# An antibody Fv against a Flavobacterium DUF6150 protein

The surface that this antibody Fv covers on its target, a DUF6150 family protein from Flavobacterium, is assembled from strands, loops and helical segments. Aromatic rings and aliphatic side chains lie among amides and charges of both signs.

Target sequence: MKKILFTTCFLISFCGYSQEYHIDNTNINSFKVYEVNAPEQADVFVFFVKNKGQINKKYCWFIGKRTATSSPIRYVYFPQQADLKIYRVKIKEQAGYKKGG

Starting design: VH: EVTLKESGPALVKPTQTLTLTCTFSGFSLSTDEVGVGWIRQPPGKALEWLANIYFKDFKYYNPSLKNRLTISKDTSKNQVVLTMTNMDPVDTATYYCARIGEGRLGVWGQGTMVTVSS VL: DIQMTQSPSSLSASVGDRVTITCLASEDISDLLAWYQQKPGKAPKLLIYAADNLQSGVPSRFSGSGSGTDYTLTISSLQPEDFATYYCQQSLKSSWTFGGGTKVEIK

All structures and effects described here come from computation, and none from experiment. Residues are numbered sequentially along each chain, not by an antibody scheme, and binder residues are labelled heavy or light. Each variant is built on, and compared with, the best design so far, called the working design. At first this is the starting design, which cannot be placed reliably on the target.

## The heavy-chain loops and their light-chain partners

The predicted binding verdict on heavy p.Tyr60Phe + p.Glu102Leu: worsened. The first mutation takes a hydroxyl from CDR-H2, and the second trades a CDR-H3 carboxylate for a hydrocarbon. Neither the variant nor its parent has a dependable pose, so the loss cannot be traced to a contact.

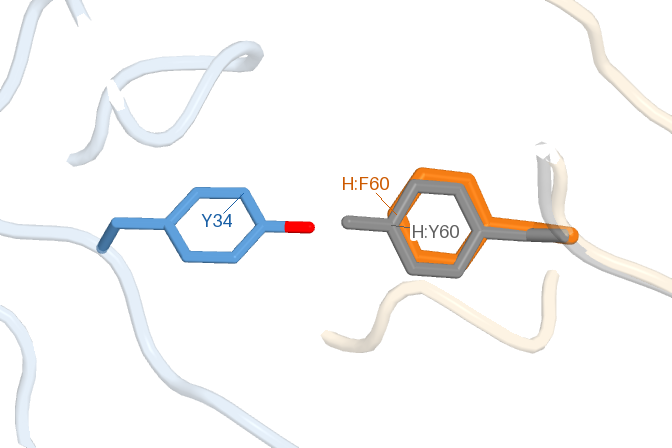
Heavy p.Tyr60Phe with target Tyr34, the old binder laid onto the new pose; in close-ups the old side chain is gray, the new one orange and target residues blue. In every panel, a dashed line is a polar contact in that particular model; the text follows the consensus of the predictions, so the two can differ.

What heavy p.Phe55His + light p.Ser91Tyr does, basically, is reduce predicted binding. A CDR-H2 ring becomes smaller and more polar, while CDR-L3 acquires a bulky one. The binding geometry remains uncertain, and either mutation could be responsible.

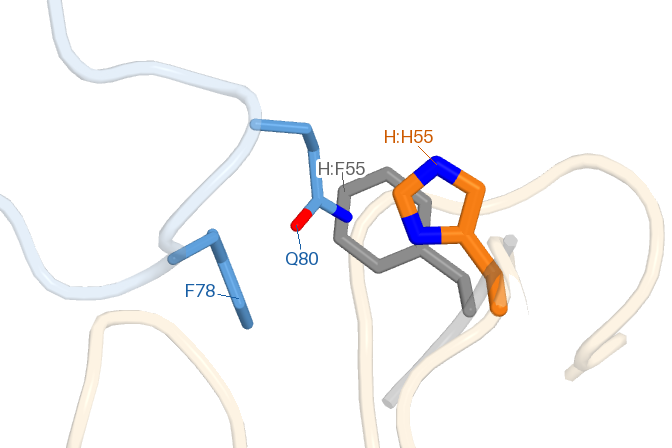
Heavy p.Phe55His with target Phe78 and Gln80.

Heavy p.Phe55Tyr + light p.Ser94Arg: a worse binder, as modelled. This time the CDR-H2 ring is kept and given a hydroxyl, and a long cation replaces a small CDR-L3 serine. There is no trustworthy placement from which to read a cause.

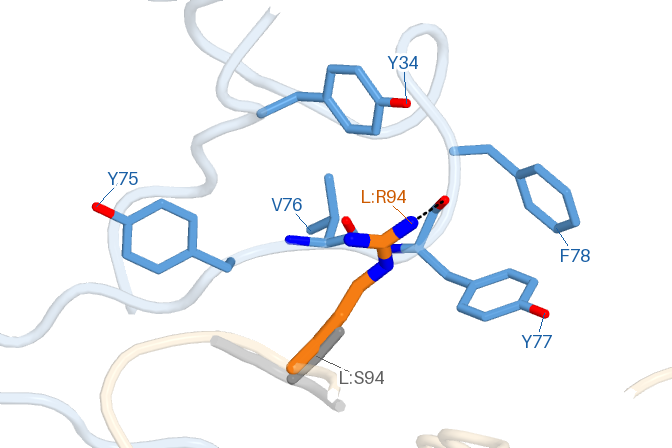
Light p.Ser94Arg with target Tyr34, Tyr75, Val76, Tyr77 and Phe78, the old binder laid onto the new pose.

For light p.Ser95Lys, the computed verdict is weaker binding. Because the mutation stands alone, the cost belongs to this CDR-L3 position. Added length or positive charge may be unwelcome, but the pose is too doubtful to say which.

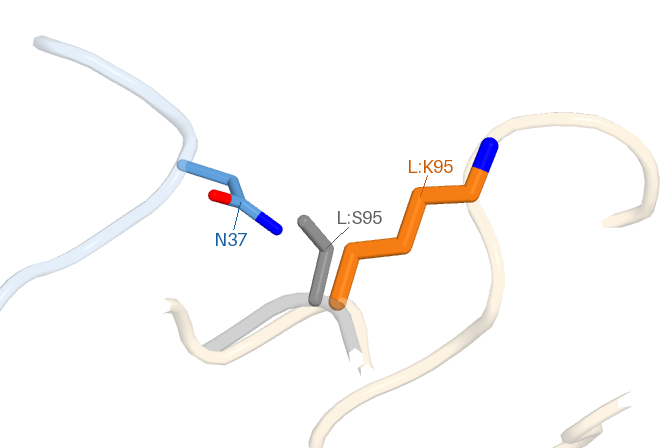
Light p.Ser95Lys with target Asn37.

The effect of heavy p.Val34Gly + heavy p.Tyr60Phe + light p.Leu32Glu is to lower expected binding. CDR-H1 loses a branched side chain, CDR-H2 loses a hydroxyl, and CDR-L1 exchanges a hydrophobic group for an acid. With the complex still ill defined, their contributions cannot be separated.

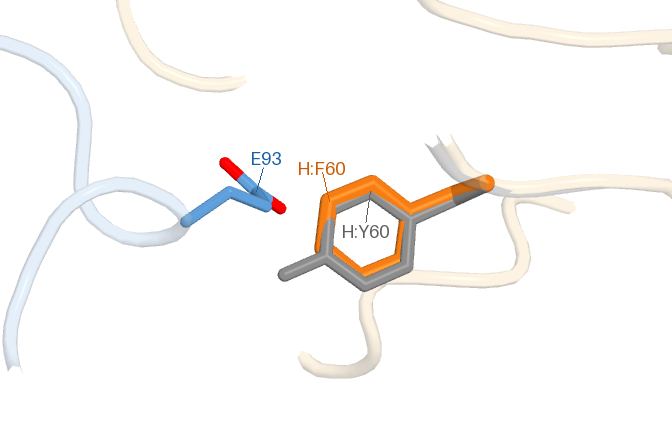
Heavy p.Tyr60Phe with target Glu93, the old binder superposed on the new pose.

Heavy p.Tyr60Trp + light p.Ala50Leu + light p.Leu92Ile: a poorer binder in prediction. The mutations add bulk to CDR-H2 and CDR-L2 and shift a side-chain branch point in CDR-L3. This extra hydrophobic surface does not give the Fv a settled orientation.

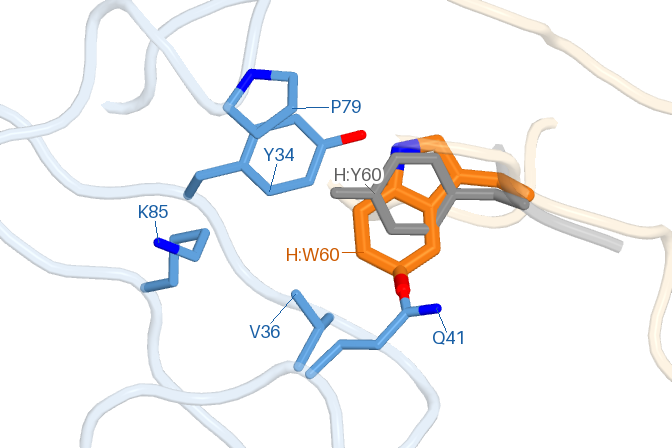
Heavy p.Tyr60Trp with target Tyr34, Val36, Gln41, Pro79 and Lys85.

The verdict on heavy p.Glu102Ile + heavy p.Gly103Val + light p.Lys93Thr is that modelled binding worsens. All three introduce beta-branched residues, which restrict backbone freedom, and CDR-H3 and CDR-L3 each lose a charge. Without a credible pose, these remain only possible causes.

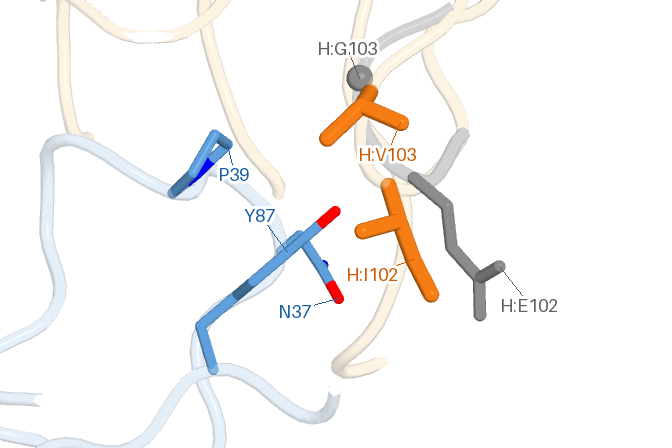
Heavy p.Glu102Ile + p.Gly103Val with target Asn37, Pro39 and Tyr87, the old binder laid onto the new pose.

What heavy p.Lys56Gln does is weaken predicted binding. A neutral amide replaces a CDR-H2 amine, so the lysine's charge or reach may be useful, although no contact can be assigned with confidence. The starting design is still the working design.

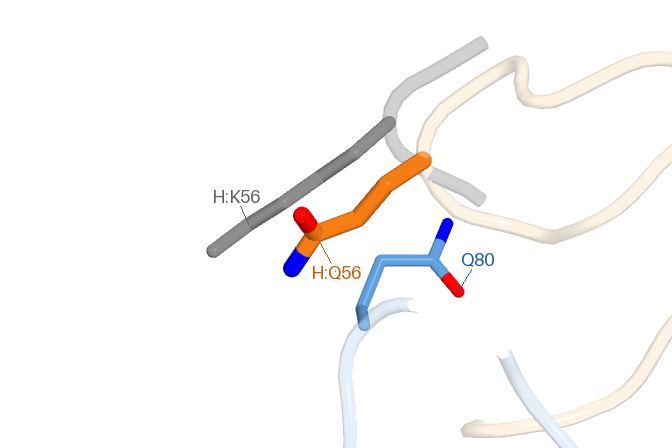
Heavy p.Lys56Gln with target Gln80.

## CDR-L1 and the surface around target Tyr75

Light p.Ser30Tyr: a far better binder, by prediction. With serine here the Fv has no reliable placement; with tyrosine it adopts a defined pose, the new ring resting against target Ile23, Ile63 and Tyr75. Two branched hydrocarbons and an aromatic ring make a natural seat for a large, flat side chain, and serine is too small to cover them. The likely explanation is that burying this patch anchors the light chain. As the only change, the mutation earns the credit, and it enters the working design.

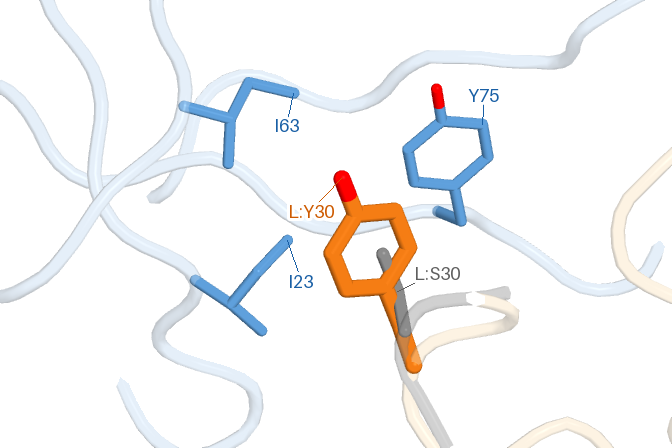
Light p.Ser30Tyr with target Ile23, Ile63 and Tyr75.

## The light-chain loops near target Glu35 and Tyr75

The computed binding verdict on heavy p.Glu102Arg + light p.Leu92Arg: worsened. Heavy residue 102 lies against target Tyr77 whichever charge it carries. Light Arg92 keeps the leucine's contact with target Tyr75 and adds a salt bridge to target Glu35, but approaches the like charge of target Arg88. Meanwhile light Lys93 gives up its own bridge to Glu35 and its proximity to Arg88, and light Glu27 is no longer close to that target acid. These mixed exchanges do not clearly explain the loss, and the variant is set aside.

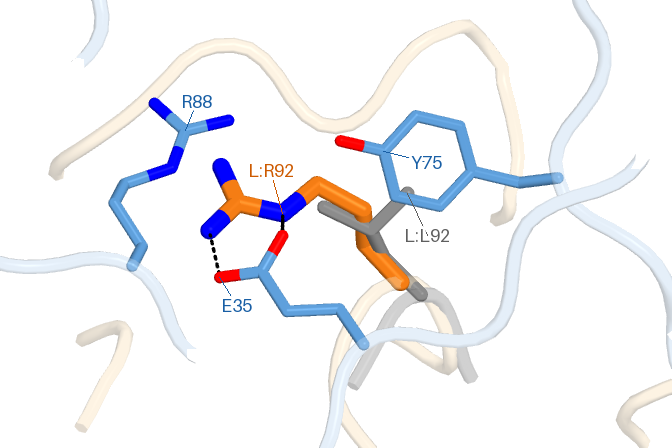
Light p.Leu92Arg with target Glu35, Tyr75 and Arg88.

What heavy p.Tyr60Phe + light p.Leu92Arg does, in essence, is boost predicted binding. Light Arg92 again takes over the bridge to target Glu35, with the same rearrangement of nearby charges. Heavy Phe60 meets target Tyr34, Val36, Gln41 and Pro79, just as the tyrosine does, and heavy Phe58 gains contact with target Lys85. Both mutations are carried forward.

The two variants bearing light Arg92 differ only in their heavy-chain mutation. Reversing the charge at heavy 102 may be costly, removing the hydroxyl at heavy 60 may suit a largely nonpolar site, or both may apply. The contribution of light Arg92 itself is not isolated.

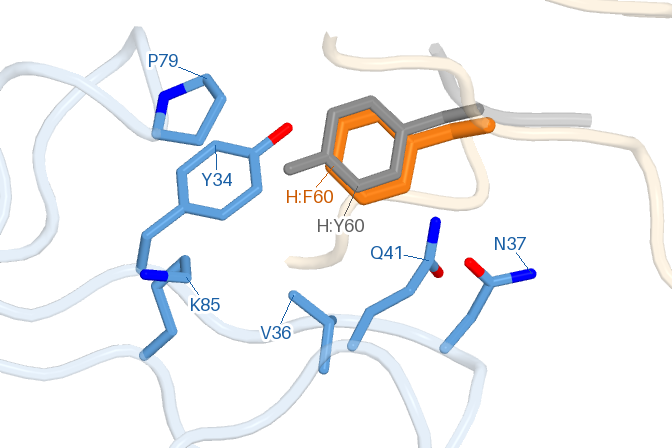
Heavy p.Tyr60Phe with target Tyr34, Val36, Asn37, Gln41, Pro79 and Lys85.

Light p.Leu32Tyr + p.Lys93His: a far worse binder, as computed. Light Tyr32 retains the leucine's packing with target Tyr75 and Tyr77, reaches target Asn25, and hydrogen-bonds to both Asn25 and the Tyr75 backbone. Light His93 touches target Glu35, as the lysine does. The contacts do not account for so large a drop. Crowding by the ring or loss of positive charge beside the acid could contribute, and added hydrogen bonds are evidently no guarantee of improvement.

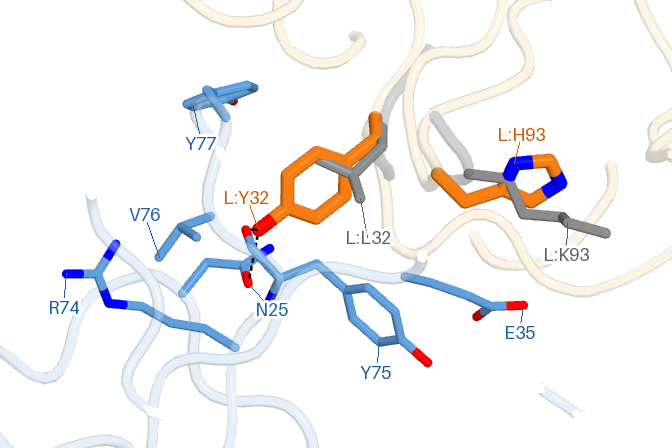
Light p.Leu32Tyr + p.Lys93His with target Asn25, Glu35, Tyr75 and Tyr77.

For light p.Tyr30Glu + p.Ala50Met + p.Ser94His, the predicted verdict is sharply worsened binding, and the defined pose is lost. In the working design, light Tyr30 covers the hydrophobic patch and light Ala50 only grazes target Tyr77. Light Ser94 fits against target Tyr34, pairs its backbone with that of target Glu35, and hydrogen-bonds to both the backbone and side chain of target Asn37. A carboxylate is a poor match for the patch, and histidine may disturb the serine's close network, but the blame cannot be divided.

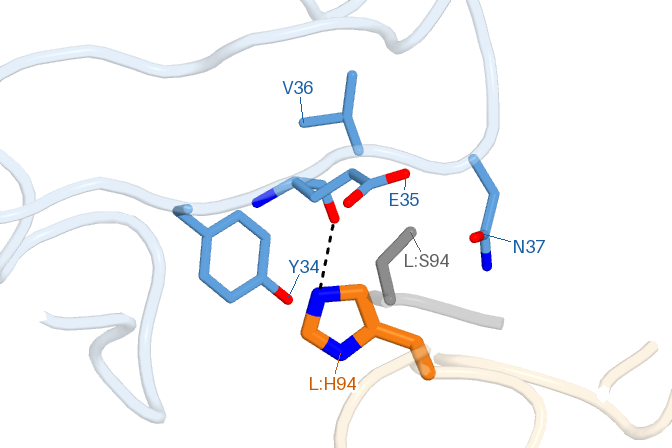
Light p.Ser94His with target Tyr34, Glu35, Val36 and Asn37.

The effect of heavy p.Phe60Tyr + light p.Tyr30Met + light p.Arg92Tyr is to cut modelled binding severely. Again the Fv cannot be placed with confidence. Heavy 60 regains its hydroxyl, light 92 loses the charge that pairs with target Glu35, and a flexible chain replaces the ring at light 30. Both variants that remove light Tyr30 lose the pose, which fits an anchoring role, although each carries other mutations. Neither is kept.

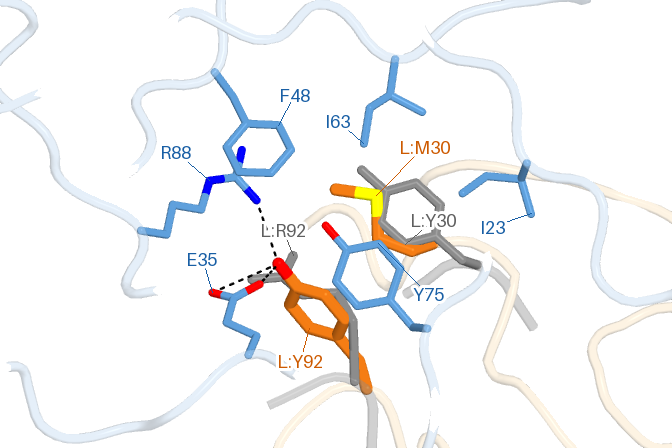
Light p.Tyr30Met + p.Arg92Tyr with target Ile23, Glu35, Phe48, Ile63, Tyr75 and Arg88.

## From target Gln80 across to Glu35

Heavy p.Lys56His: a worse binder in the model. The lysine lies along target Gln80, whereas the shorter histidine scarcely reaches it. Light Lys93 recovers a salt bridge with target Glu35, but the balance is still unfavorable. Since glutamine also falls short at heavy 56, the position appears to prefer lysine's length or charge, and lysine stays.

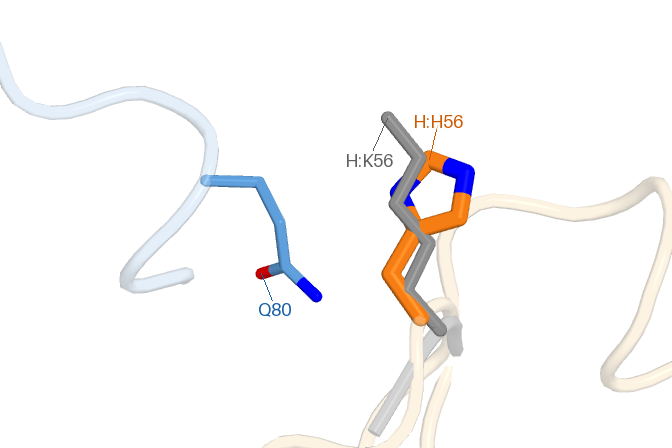
Heavy p.Lys56His with target Gln80.

The predicted binding verdict on heavy p.Val34Ser + light p.Leu32Gln + light p.Arg92Lys: improved. Light Gln32 keeps contact with target Tyr77 and exchanges the leucine's packing against target Tyr75 for a hydrogen bond to its backbone. Light Tyr32 makes such a bond too, in a variant that fares badly, so any advantage may lie in making it with less bulk. Light Lys92 preserves the arginine's salt bridge and its contact with target Tyr75, and now also packs against target Glu35, though target Arg88 remains close.

Heavy residue 34 only brushes target Phe78, whether valine or serine. Its neighbor, heavy Glu33, now meets that ring and hydrogen-bonds to target Gln80 and Gln81, while heavy Phe55 loses its contact with Phe78 and its backbone hydrogen bond to Gln80. The gain belongs to the three mutations together, and all enter the working design.

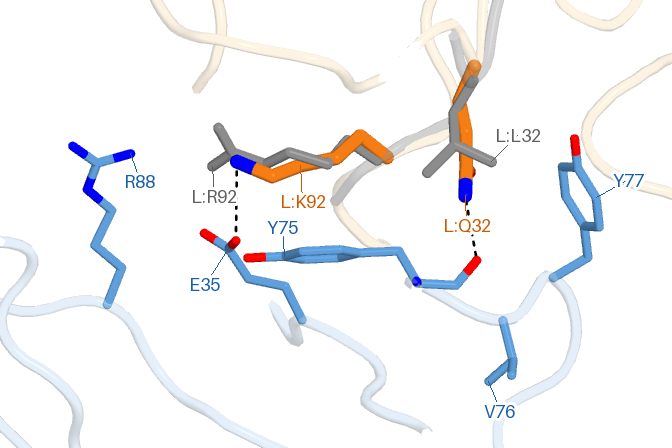
Light p.Arg92Lys + p.Leu32Gln with target Glu35, Tyr75, Val76, Tyr77 and Arg88.

What heavy p.Phe58Ser + light p.Lys92Phe does is greatly reduce expected binding. Heavy Phe58 spans target Pro79, Gln80 and Lys85, while serine makes only glancing contact with Pro79. Light Phe92 still meets target Tyr75 but cannot form a salt bridge. Light Lys93 takes up the bridge to target Glu35, coming near target Arg88 as it does, and light Ser94 gains contact with target Val36. Heavy Glu33, however, loses its hold on target Phe78, Gln80 and Gln81. The damage may well involve both chains, and the variant is dropped.

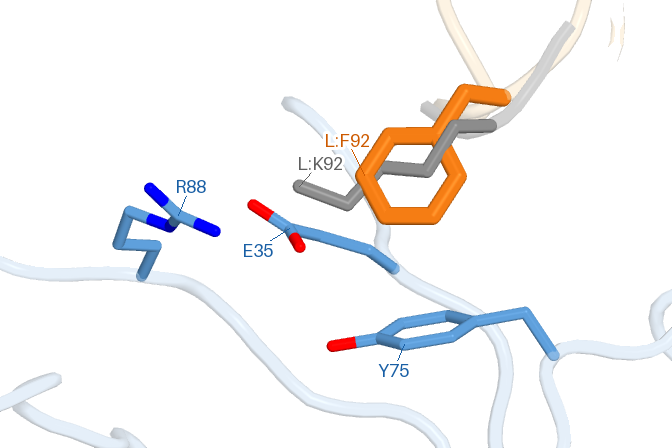
Light p.Lys92Phe with target Glu35, Tyr75 and Arg88.

## The interface as a whole

The best design carries heavy p.Val34Ser + p.Tyr60Phe and light p.Ser30Tyr + p.Leu32Gln + p.Leu92Lys. It is predicted to bind far better than the starting design, with a confidently modelled interface.

Final design: VH: EVTLKESGPALVKPTQTLTLTCTFSGFSLSTDESGVGWIRQPPGKALEWLANIYFKDFKFYNPSLKNRLTISKDTSKNQVVLTMTNMDPVDTATYYCARIGEGRLGVWGQGTMVTVSS VL: DIQMTQSPSSLSASVGDRVTITCLASEDIYDQLAWYQQKPGKAPKLLIYAADNLQSGVPSRFSGSGSGTDYTLTISSLQPEDFATYYCQQSKKSSWTFGGGTKVEIK

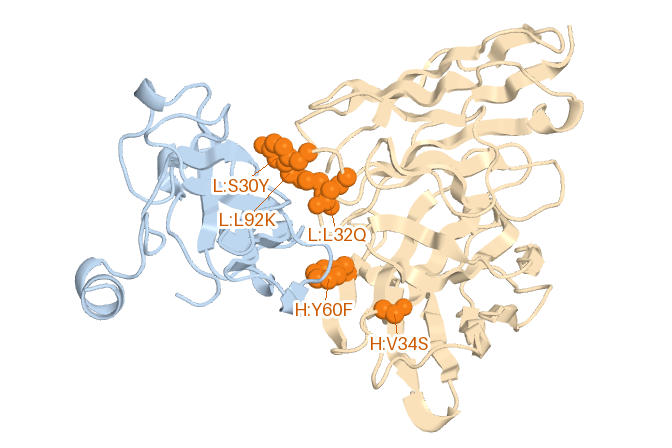
The whole final complex, with the target pale blue, the binder pale orange and side chains that differ from the start as orange spheres.

The predictions most clearly favor tyrosine at light 30, covering target Ile23, Ile63 and Tyr75. On the evidence of combined mutations, they also favor a slender hydrogen-bonding residue such as glutamine at light 32, and a cation at light 92 that reaches target Glu35 while lying against target Tyr75. Small serines at light 94 and 95 suit the close approach to target Asn37.

On the heavy chain, the favored interface sets the rings of Tyr54, Phe58 and Phe60 around target Pro79, with heavy Phe55 and Lys56 against target Gln80. Heavy Glu33 supplies hydrogen bonds to target Gln80 and Gln81, and heavy Glu102 rests on target Tyr77 and Phe78.

Single mutations argue against glutamine or histidine at heavy 56 and lysine at light 95. Less directly, the predictions discourage removing the rings at light 30 or heavy 58, placing aromatics at light 32 or 92, enlarging light 94, and replacing heavy Glu102. Overall, they favor broad rings over this target's nonpolar patches and compact polar side chains where its backbone is within reach.